Engineer: An exposed tyrosine on a strand marks this site on EA417_04415, a UPF0250 protein from Gammaproteobacteria. The binder is a nanobody, numbered sequentially.

Target: MSDSKMPRIEFPCRYPVKVMGENVDDFPALVLEVGQRHADGLDRDAMSVRASRNGRWVAVTLMIEARSESQLKALHADLQATGRVTLVL

Starting nanobody: QVQLQESGGGLVQPGGSLRLSCAASGRLYGVYAESWFRQAPGKEREFVATATRILGITFYADSVQGRFTVSRDNAKNTVYLQMNSLKPEDTAVYYCAIAIDEDGDDVEVYWGQGTQVTVSS

Backbone model:
Amino acid sequence: MSDSKMPRIEFPCRYPVKVMGENVDDFPALVLEVGQRHADGLDRDAMSVRASRNGRWVAVTLMIEARSESQLKALHADLQATGRVTLVL
Amino acid sequence: QVQLQESGGGLVQPGGSLRLSCAASGRLYGVYAESWFRQAPGKEREFVATATRILGITFYADSVQGRFTVSRDNAKNTVYLQMNSLKPEDTAVYYCAIAIDEDGDDVEVYWGQGTQVTVSS
Repeated sequence: MSDSKMPRIEFPCRYPVKVMGENVDDFPALVLEVGQRHADGLDRDAMSVRASRNGRWVAVTLMIEARSESQLKALHADLQATGRVTLVL
Repeated sequence: QVQLQESGGGLVQPGGSLRLSCAASGRLYGVYAESWFRQAPGKEREFVATATRILGITFYADSVQGRFTVSRDNAKNTVYLQMNSLKPEDTAVYYCAIAIDEDGDDVEVYWGQGTQVTVSS
């Protein structure tokens, strides 16, 4: 932890997981599928999709109810393991 | 436009330490994460670490957990990667990346040019 003044995270909390990848047809569906393995009740209503100005990148935001830091870390690892993800928050 | 410049790479002996810097300049509204990646010769680029702007959560690849620390100096628009207990398998070109998502239409990912880290006797 590089910022000693950051507030403690209190779980459960609503957490916007943001996932960036190249703009190919199935990327948002892939992100949703991975998210569903880690969060209950996650469907298309909890997902938003935005593209970069030139269409090169897609940002998918999954609004999840985060229940622990370990859940977020596991989700992050699974997203990275797809090989399709440039950045995860 | 956003420019990223990595620095701090070099040659170091096993067990040594280096601190990498990634200085960001240009239009920096909407930055929500800074990440480090690395690429060794003949291998695919791999994730190393991310510092999130939301909730202060940091993520690390298993291979660097406990040895590397990511930090940020907001006044200088610079993110750092402190690399301790370096091993020959850490040898790679290290890249920083930032993601920008301004509310509205703009979503972009920017990459630095990379800085070489070599861990050898």

Analyst: That tyrosine is the target's Y15, which meets the binder's CDR2. CDR1 and CDR3 lie across the target's strands, and framework F47 rests against a helix. Every structure and binding effect here is computed, not measured.

Engineer: True or false: L55G+T58K would boost predicted affinity.

Analyst: True, it goes up, and this candidate becomes the template, the design to beat. In CDR2, G55 gives up leucine's packing against the target's I9 and Y15, while K58 forms a salt bridge with target D3. Binder D101 loses its bridge to R50. The new charge pair may explain the gain, but neither mutation is isolated.

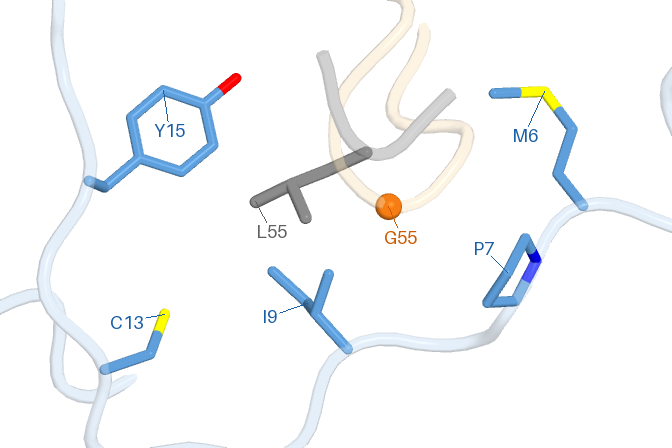
L55G near target P7, I9 and Y15, with the old side chain gray, the new one orange and target residues blue. These views use one predicted model apiece and draw its polar contacts as dashes; the text goes by what most predictions agree on, which may be fewer bonds.

Engineer: Up, down or flat: what is predicted for I57L+D105G?

Analyst: Flat. In CDR2, L57 trades the target's E69 for I9 and Y15. In CDR3, G105 loses a salt bridge to target R50 but keeps the backbone hydrogen bond. Binder D101 and D106 gain bridges to R50 and R53, perhaps compensating.

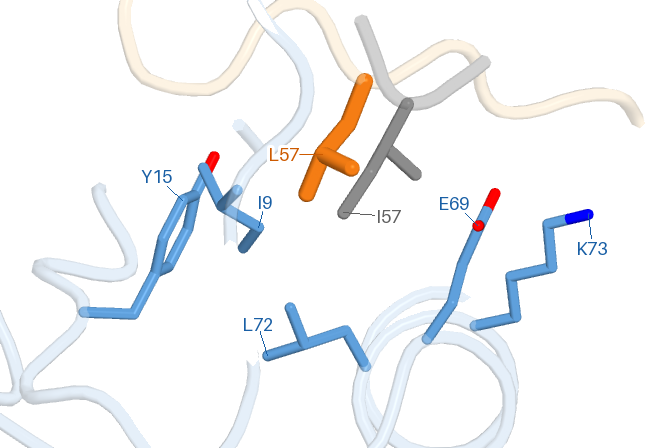
I57L beside target I9, Y15 and E69.

Engineer: How is modelled binding affected by G56N+I57L?

Analyst: It isn't, really. N56 leans on the target's M6, which glycine only grazes, and L57 adds Y15 while keeping E69. The extra CDR2 contact brings no clear gain.

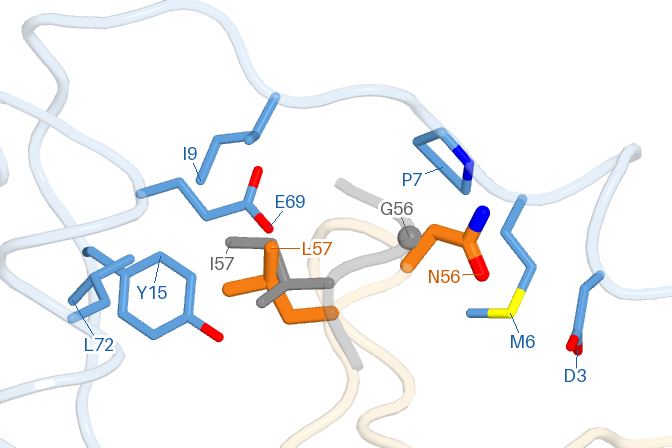
G56N+I57L near target M6, Y15 and E69.

Engineer: Describe how I57L+V107L is expected to bind compared with the template.

Analyst: About as the template does. The pose shifts, and L57 reaches the target's I9, Y15 and L72. In CDR3, L107 keeps M20 and A59 and spreads toward A51, S52, W57 and V58. Valine apparently covers enough already.

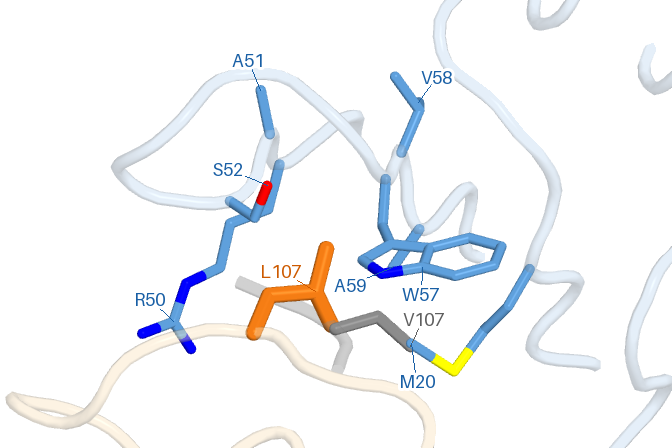
V107L among target M20, W57 and A59, with the old binder laid onto the new pose.

Engineer: True or false: G55H+F59Y would raise computed affinity.

Analyst: False; it stays level. H55 adds packing against the target's I9 and Y15, plus a hydrogen bond to Y15. Y59, in CDR2, keeps phenylalanine's ring against helix residues K73 and H76.

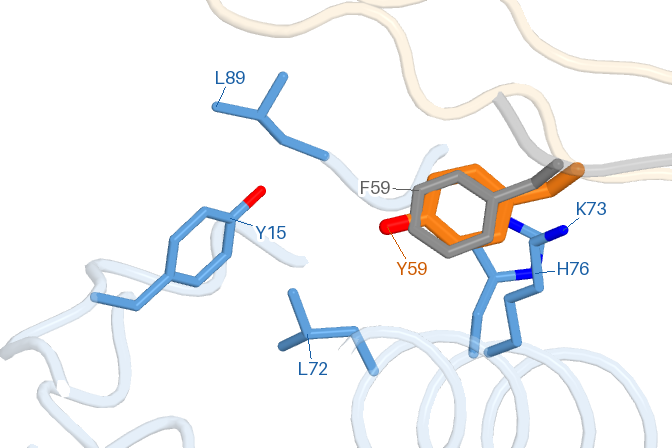
F59Y beside target K73 and H76.

Engineer: Up, down or flat for S35V+F59L?

Analyst: Down, in the prediction. V35, in CDR1, makes fuller contact with the target's L87 than serine, and L59 still meets K73 and H76. The contacts don't explain the drop, though leucine may cover the helix less well than a flat ring.

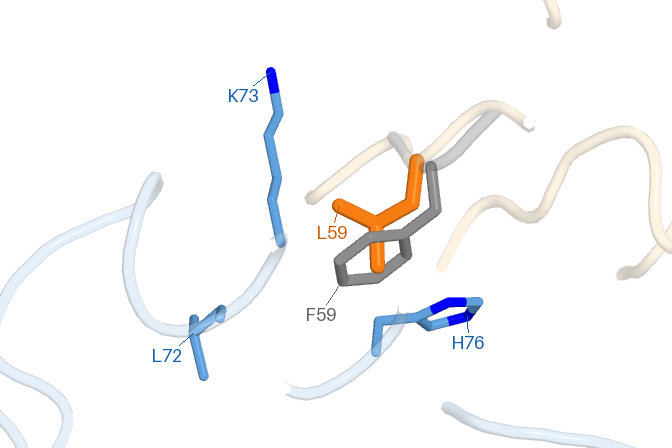
F59L beside target L72, K73 and H76.

Engineer: How is predicted binding affected by G55L+I57H?

Analyst: Negatively. Restored L55 lies against the target's I9 and Y15, H57 leaves E69 for I9, Y15 and L72, and the pose moves. A polar ring may suit that greasy patch poorly, or the pair may crowd it.

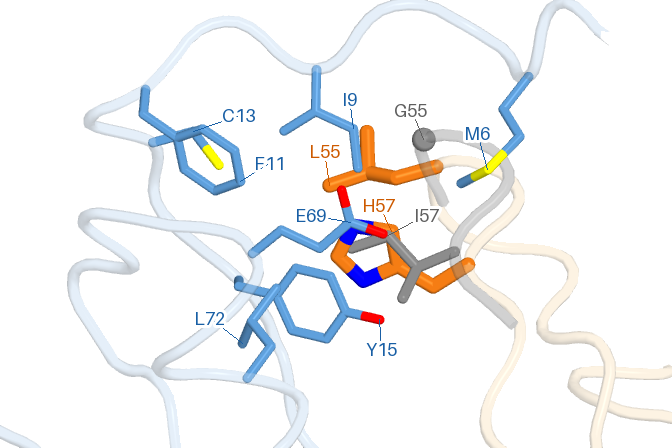
G55L+I57H near target I9, Y15 and L72.

Engineer: How should D101L+D106Y bind relative to the template?

Analyst: Much the same, by computation. In CDR3, L101 loses the salt bridge to the target's K18 and only brushes R50, while Y106 settles against S52 and R53. Loss and gain may cancel.

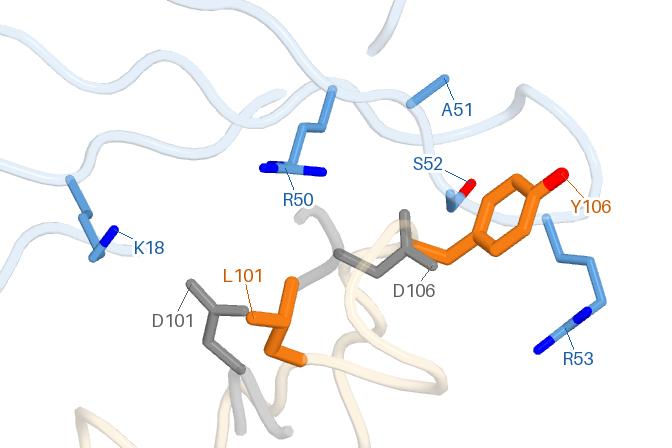
D101L+D106Y near target K18, R50, S52 and R53.

Engineer: True or false: I54L+F59K would improve predicted affinity.

Analyst: False; it falls sharply. In the template, CDR2's I54 rests on the target's Y15 and P16, and F59 on K73 and H76. This candidate has no reliable placement, so its contacts are unknown. Lysine beside K73 could be repelled, but I54L may contribute too.

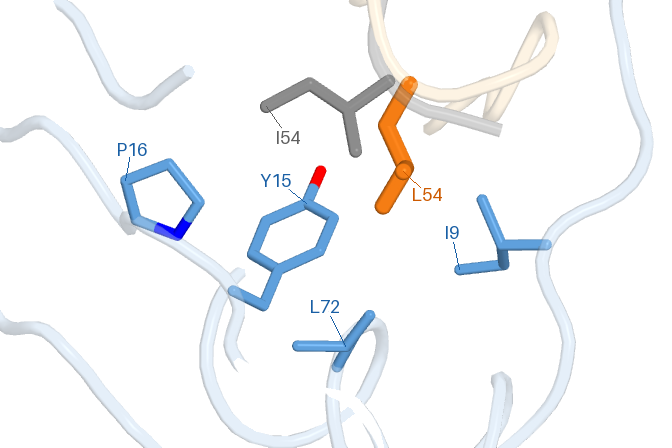
I54L near target Y15 and P16, with the variant laid onto the earlier design's pose.

Engineer: Up, down or flat for S35T+D106M?

Analyst: Flat, as modelled. T35 sits more snugly against the target's L87, and M106 swaps faint contact with R50 and A51 for packing against S52. Both positions seem to tolerate these mutations.

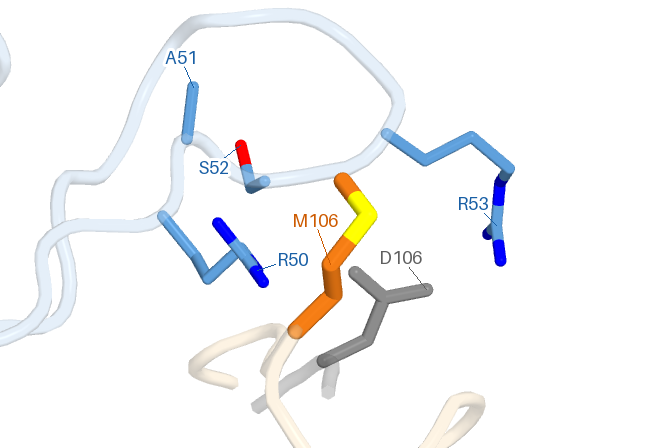
D106M near target R50, A51 and S52.

Engineer: How is computed binding affected by G56F+F59I?

Analyst: Negatively. F56 gains contact with the target's M6, but I59 keeps H76 and loses K73, and the binder repositions. Losing the ring at 59 is again a plausible cause.

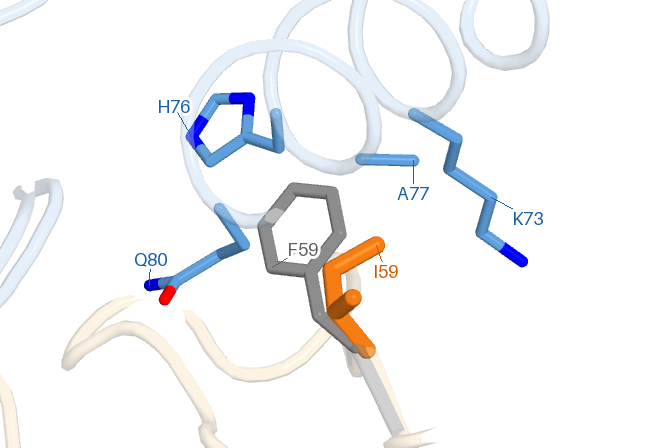
F59I near target K73 and H76, with the old binder laid onto the new pose.

Engineer: Describe the predicted binding of A33G+D103A against the template's.

Analyst: It is tighter, making this the new template. In CDR1, G33 retains only slight contact with the target's L89, and CDR3 position 103 has no stable contact before or after. Elsewhere, binder A99 moves from L89 to M20, D101 regains its R50 salt bridge, and E102 gains a backbone hydrogen bond to R50. The benefit may be indirect, through how the loops settle.

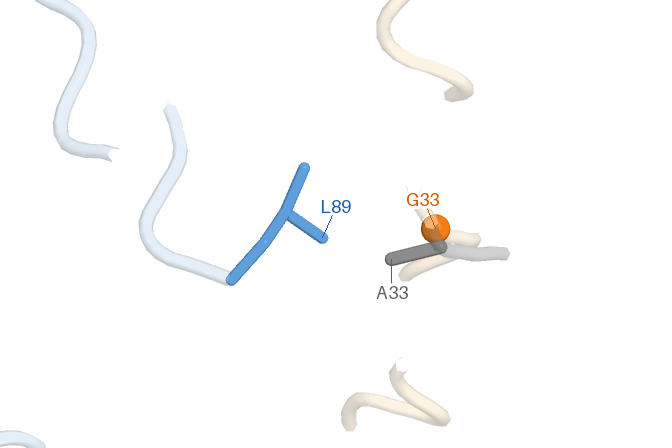
A33G beside target L89.

Engineer: True or false: D105G+D106Y would boost modelled affinity.

Analyst: False; it holds level. Both positions keep their backbone hydrogen bonds to the target's R50. Y106 gives up a salt bridge with R53 but lies against S52 and R53, and binder D101 loses its K18 bridge. The backbone may matter more here than the side chains.

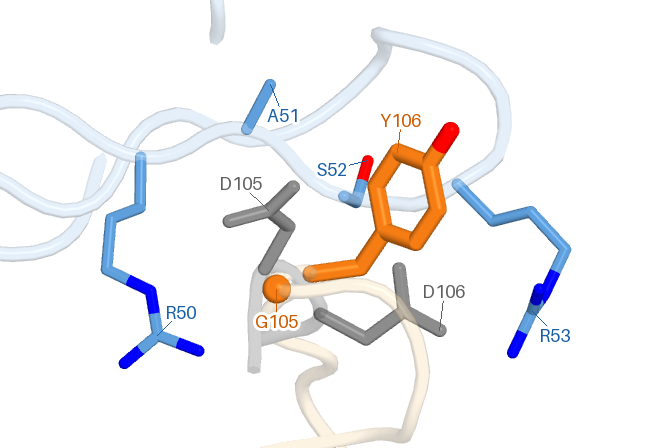
D105G+D106Y near target R50, S52 and R53.

Engineer: Up, down or flat for G56D+D101P?

Analyst: Down, by prediction. D56 contacts the target's R8 instead of skimming M6. P101 forfeits the salt bridges to K18 and R50, and binder E102 and V107 also lose R50. Since the earlier D101L candidate holds level, proline's rigidity or D56 may matter beyond the lost charge.

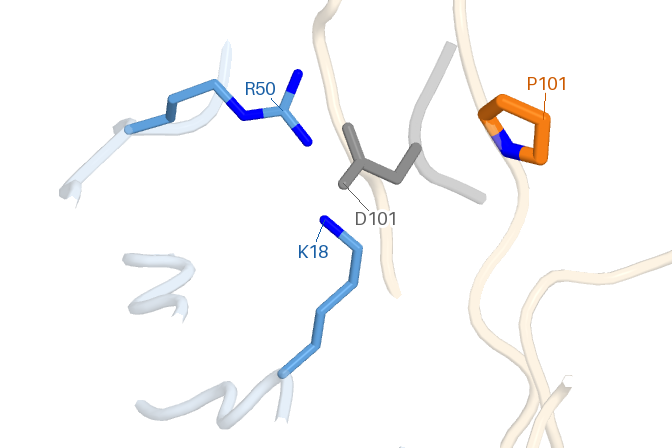
D101P near target K18 and R50.

Engineer: How is expected binding affected by G33Y+D105E?

Analyst: Negatively. E105 keeps the backbone bond to the target's R50. Y33 gains L89, but binder Y32 loses K18 and L89, and I54 loses its backbone hydrogen bond to Y15. The bulky ring probably displaces its neighbors.

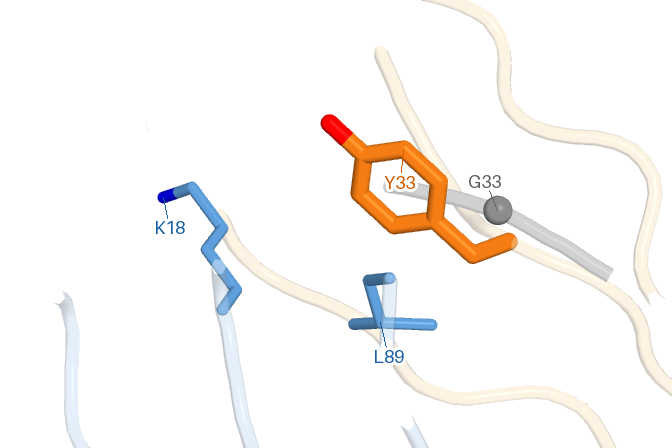
G33Y near target K18 and L89.

Engineer: How does Y32Q+F59T compare with the template?

Analyst: It is predicted to bind more weakly. Q32 keeps the target's K18 but loses L89. T59 trades packing against L72, K73 and H76 for a hydrogen bond to H76, and binder F47 loses H76. Polar groups seem a poor exchange for these rings.

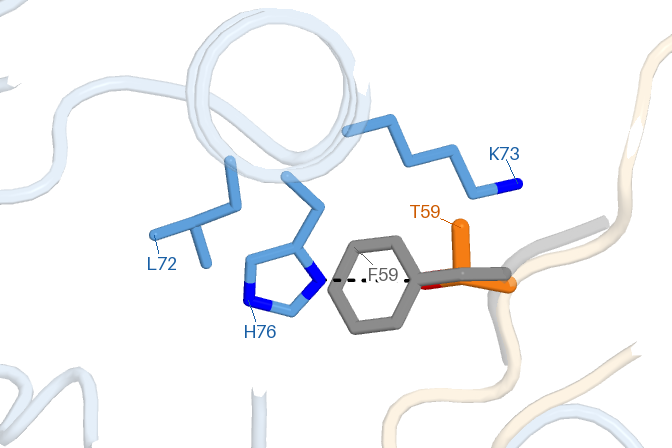
F59T beside target L72, K73 and H76.

Engineer: True or false: I54V+I57L would increase computed affinity.

Analyst: True, and it becomes the template. V54 preserves the backbone bond to the target's Y15 and the packing against Y15 and P16. L57 keeps Y15 and E69 but drops L72. Binder T52 gains a hydrogen bond to Y15, and A97 reaches L87. Earlier I57L candidates are level, which hints at valine without isolating it.

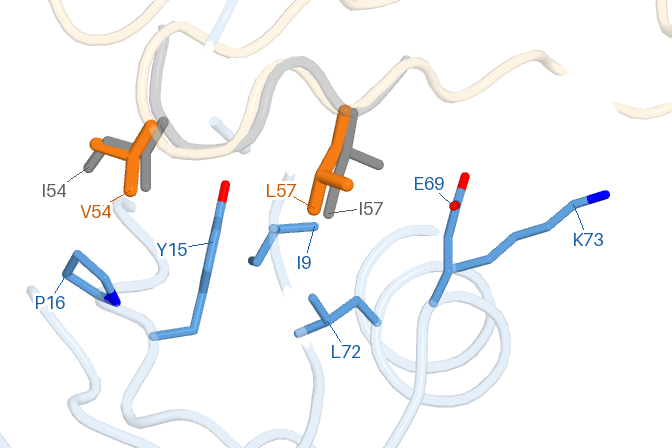
I54V+I57L near target Y15, P16 and E69.

Engineer: Up, down or flat for G30N+K58L?

Analyst: Down, as modelled. CDR1 position 30 makes no lasting contact either way. L58 loses the salt bridge to the target's D3 and merely grazes K73, while binder Y32, A99 and D101 lose L89, M20 and K18 respectively. That fits a useful role for lysine, though G30N could also disturb its loop.

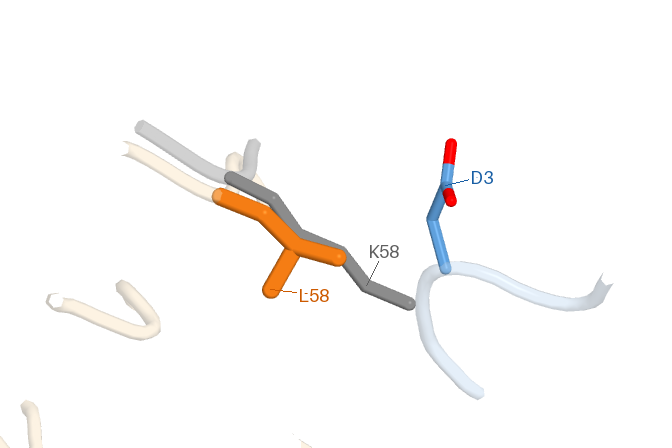
K58L near target D3.

Engineer: Which design is best overall?

Analyst: The one carrying A33G+I54V+L55G+I57L+T58K+D103A. It is predicted to bind far better than the start, with a confidently modelled interface.

Final nanobody: QVQLQESGGGLVQPGGSLRLSCAASGRLYGVYGESWFRQAPGKEREFVATATRVGGLKFYADSVQGRFTVSRDNAKNTVYLQMNSLKPEDTAVYYCAIAIDEAGDDVEVYWGQGTQVTVSS

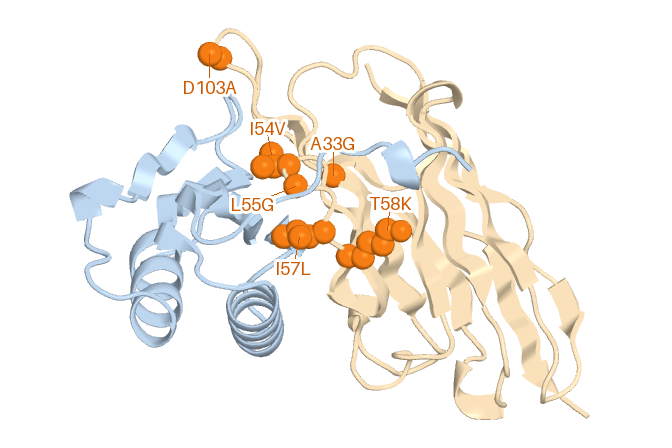
The final complex, with the target pale blue, the binder pale orange and side chains differing from the start as orange spheres.

Engineer: What does this target want from a binder?

Analyst: With the caution that mutations come in pairs, the predictions favor an aromatic ring at binder position 59 against the target's L72, K73 and H76, with F47 alongside. Around target Y15, they favor aliphatic V54 and L57, with hydrogen bonds from T52 and the backbone of 54. Binder Y32, F37, V107 and V109 cover the strands around K18, M20, L87 and L89. Lysine at 58 complements target D3, and D101 complements K18 and R50, while 105 and 106 tolerate uncharged side chains.

They disfavor nonaromatic residues at 59, bulk at 33, proline at 101 and leucine at 58. Added contact alone, as at 55, 56 or 107, brings no predicted gain.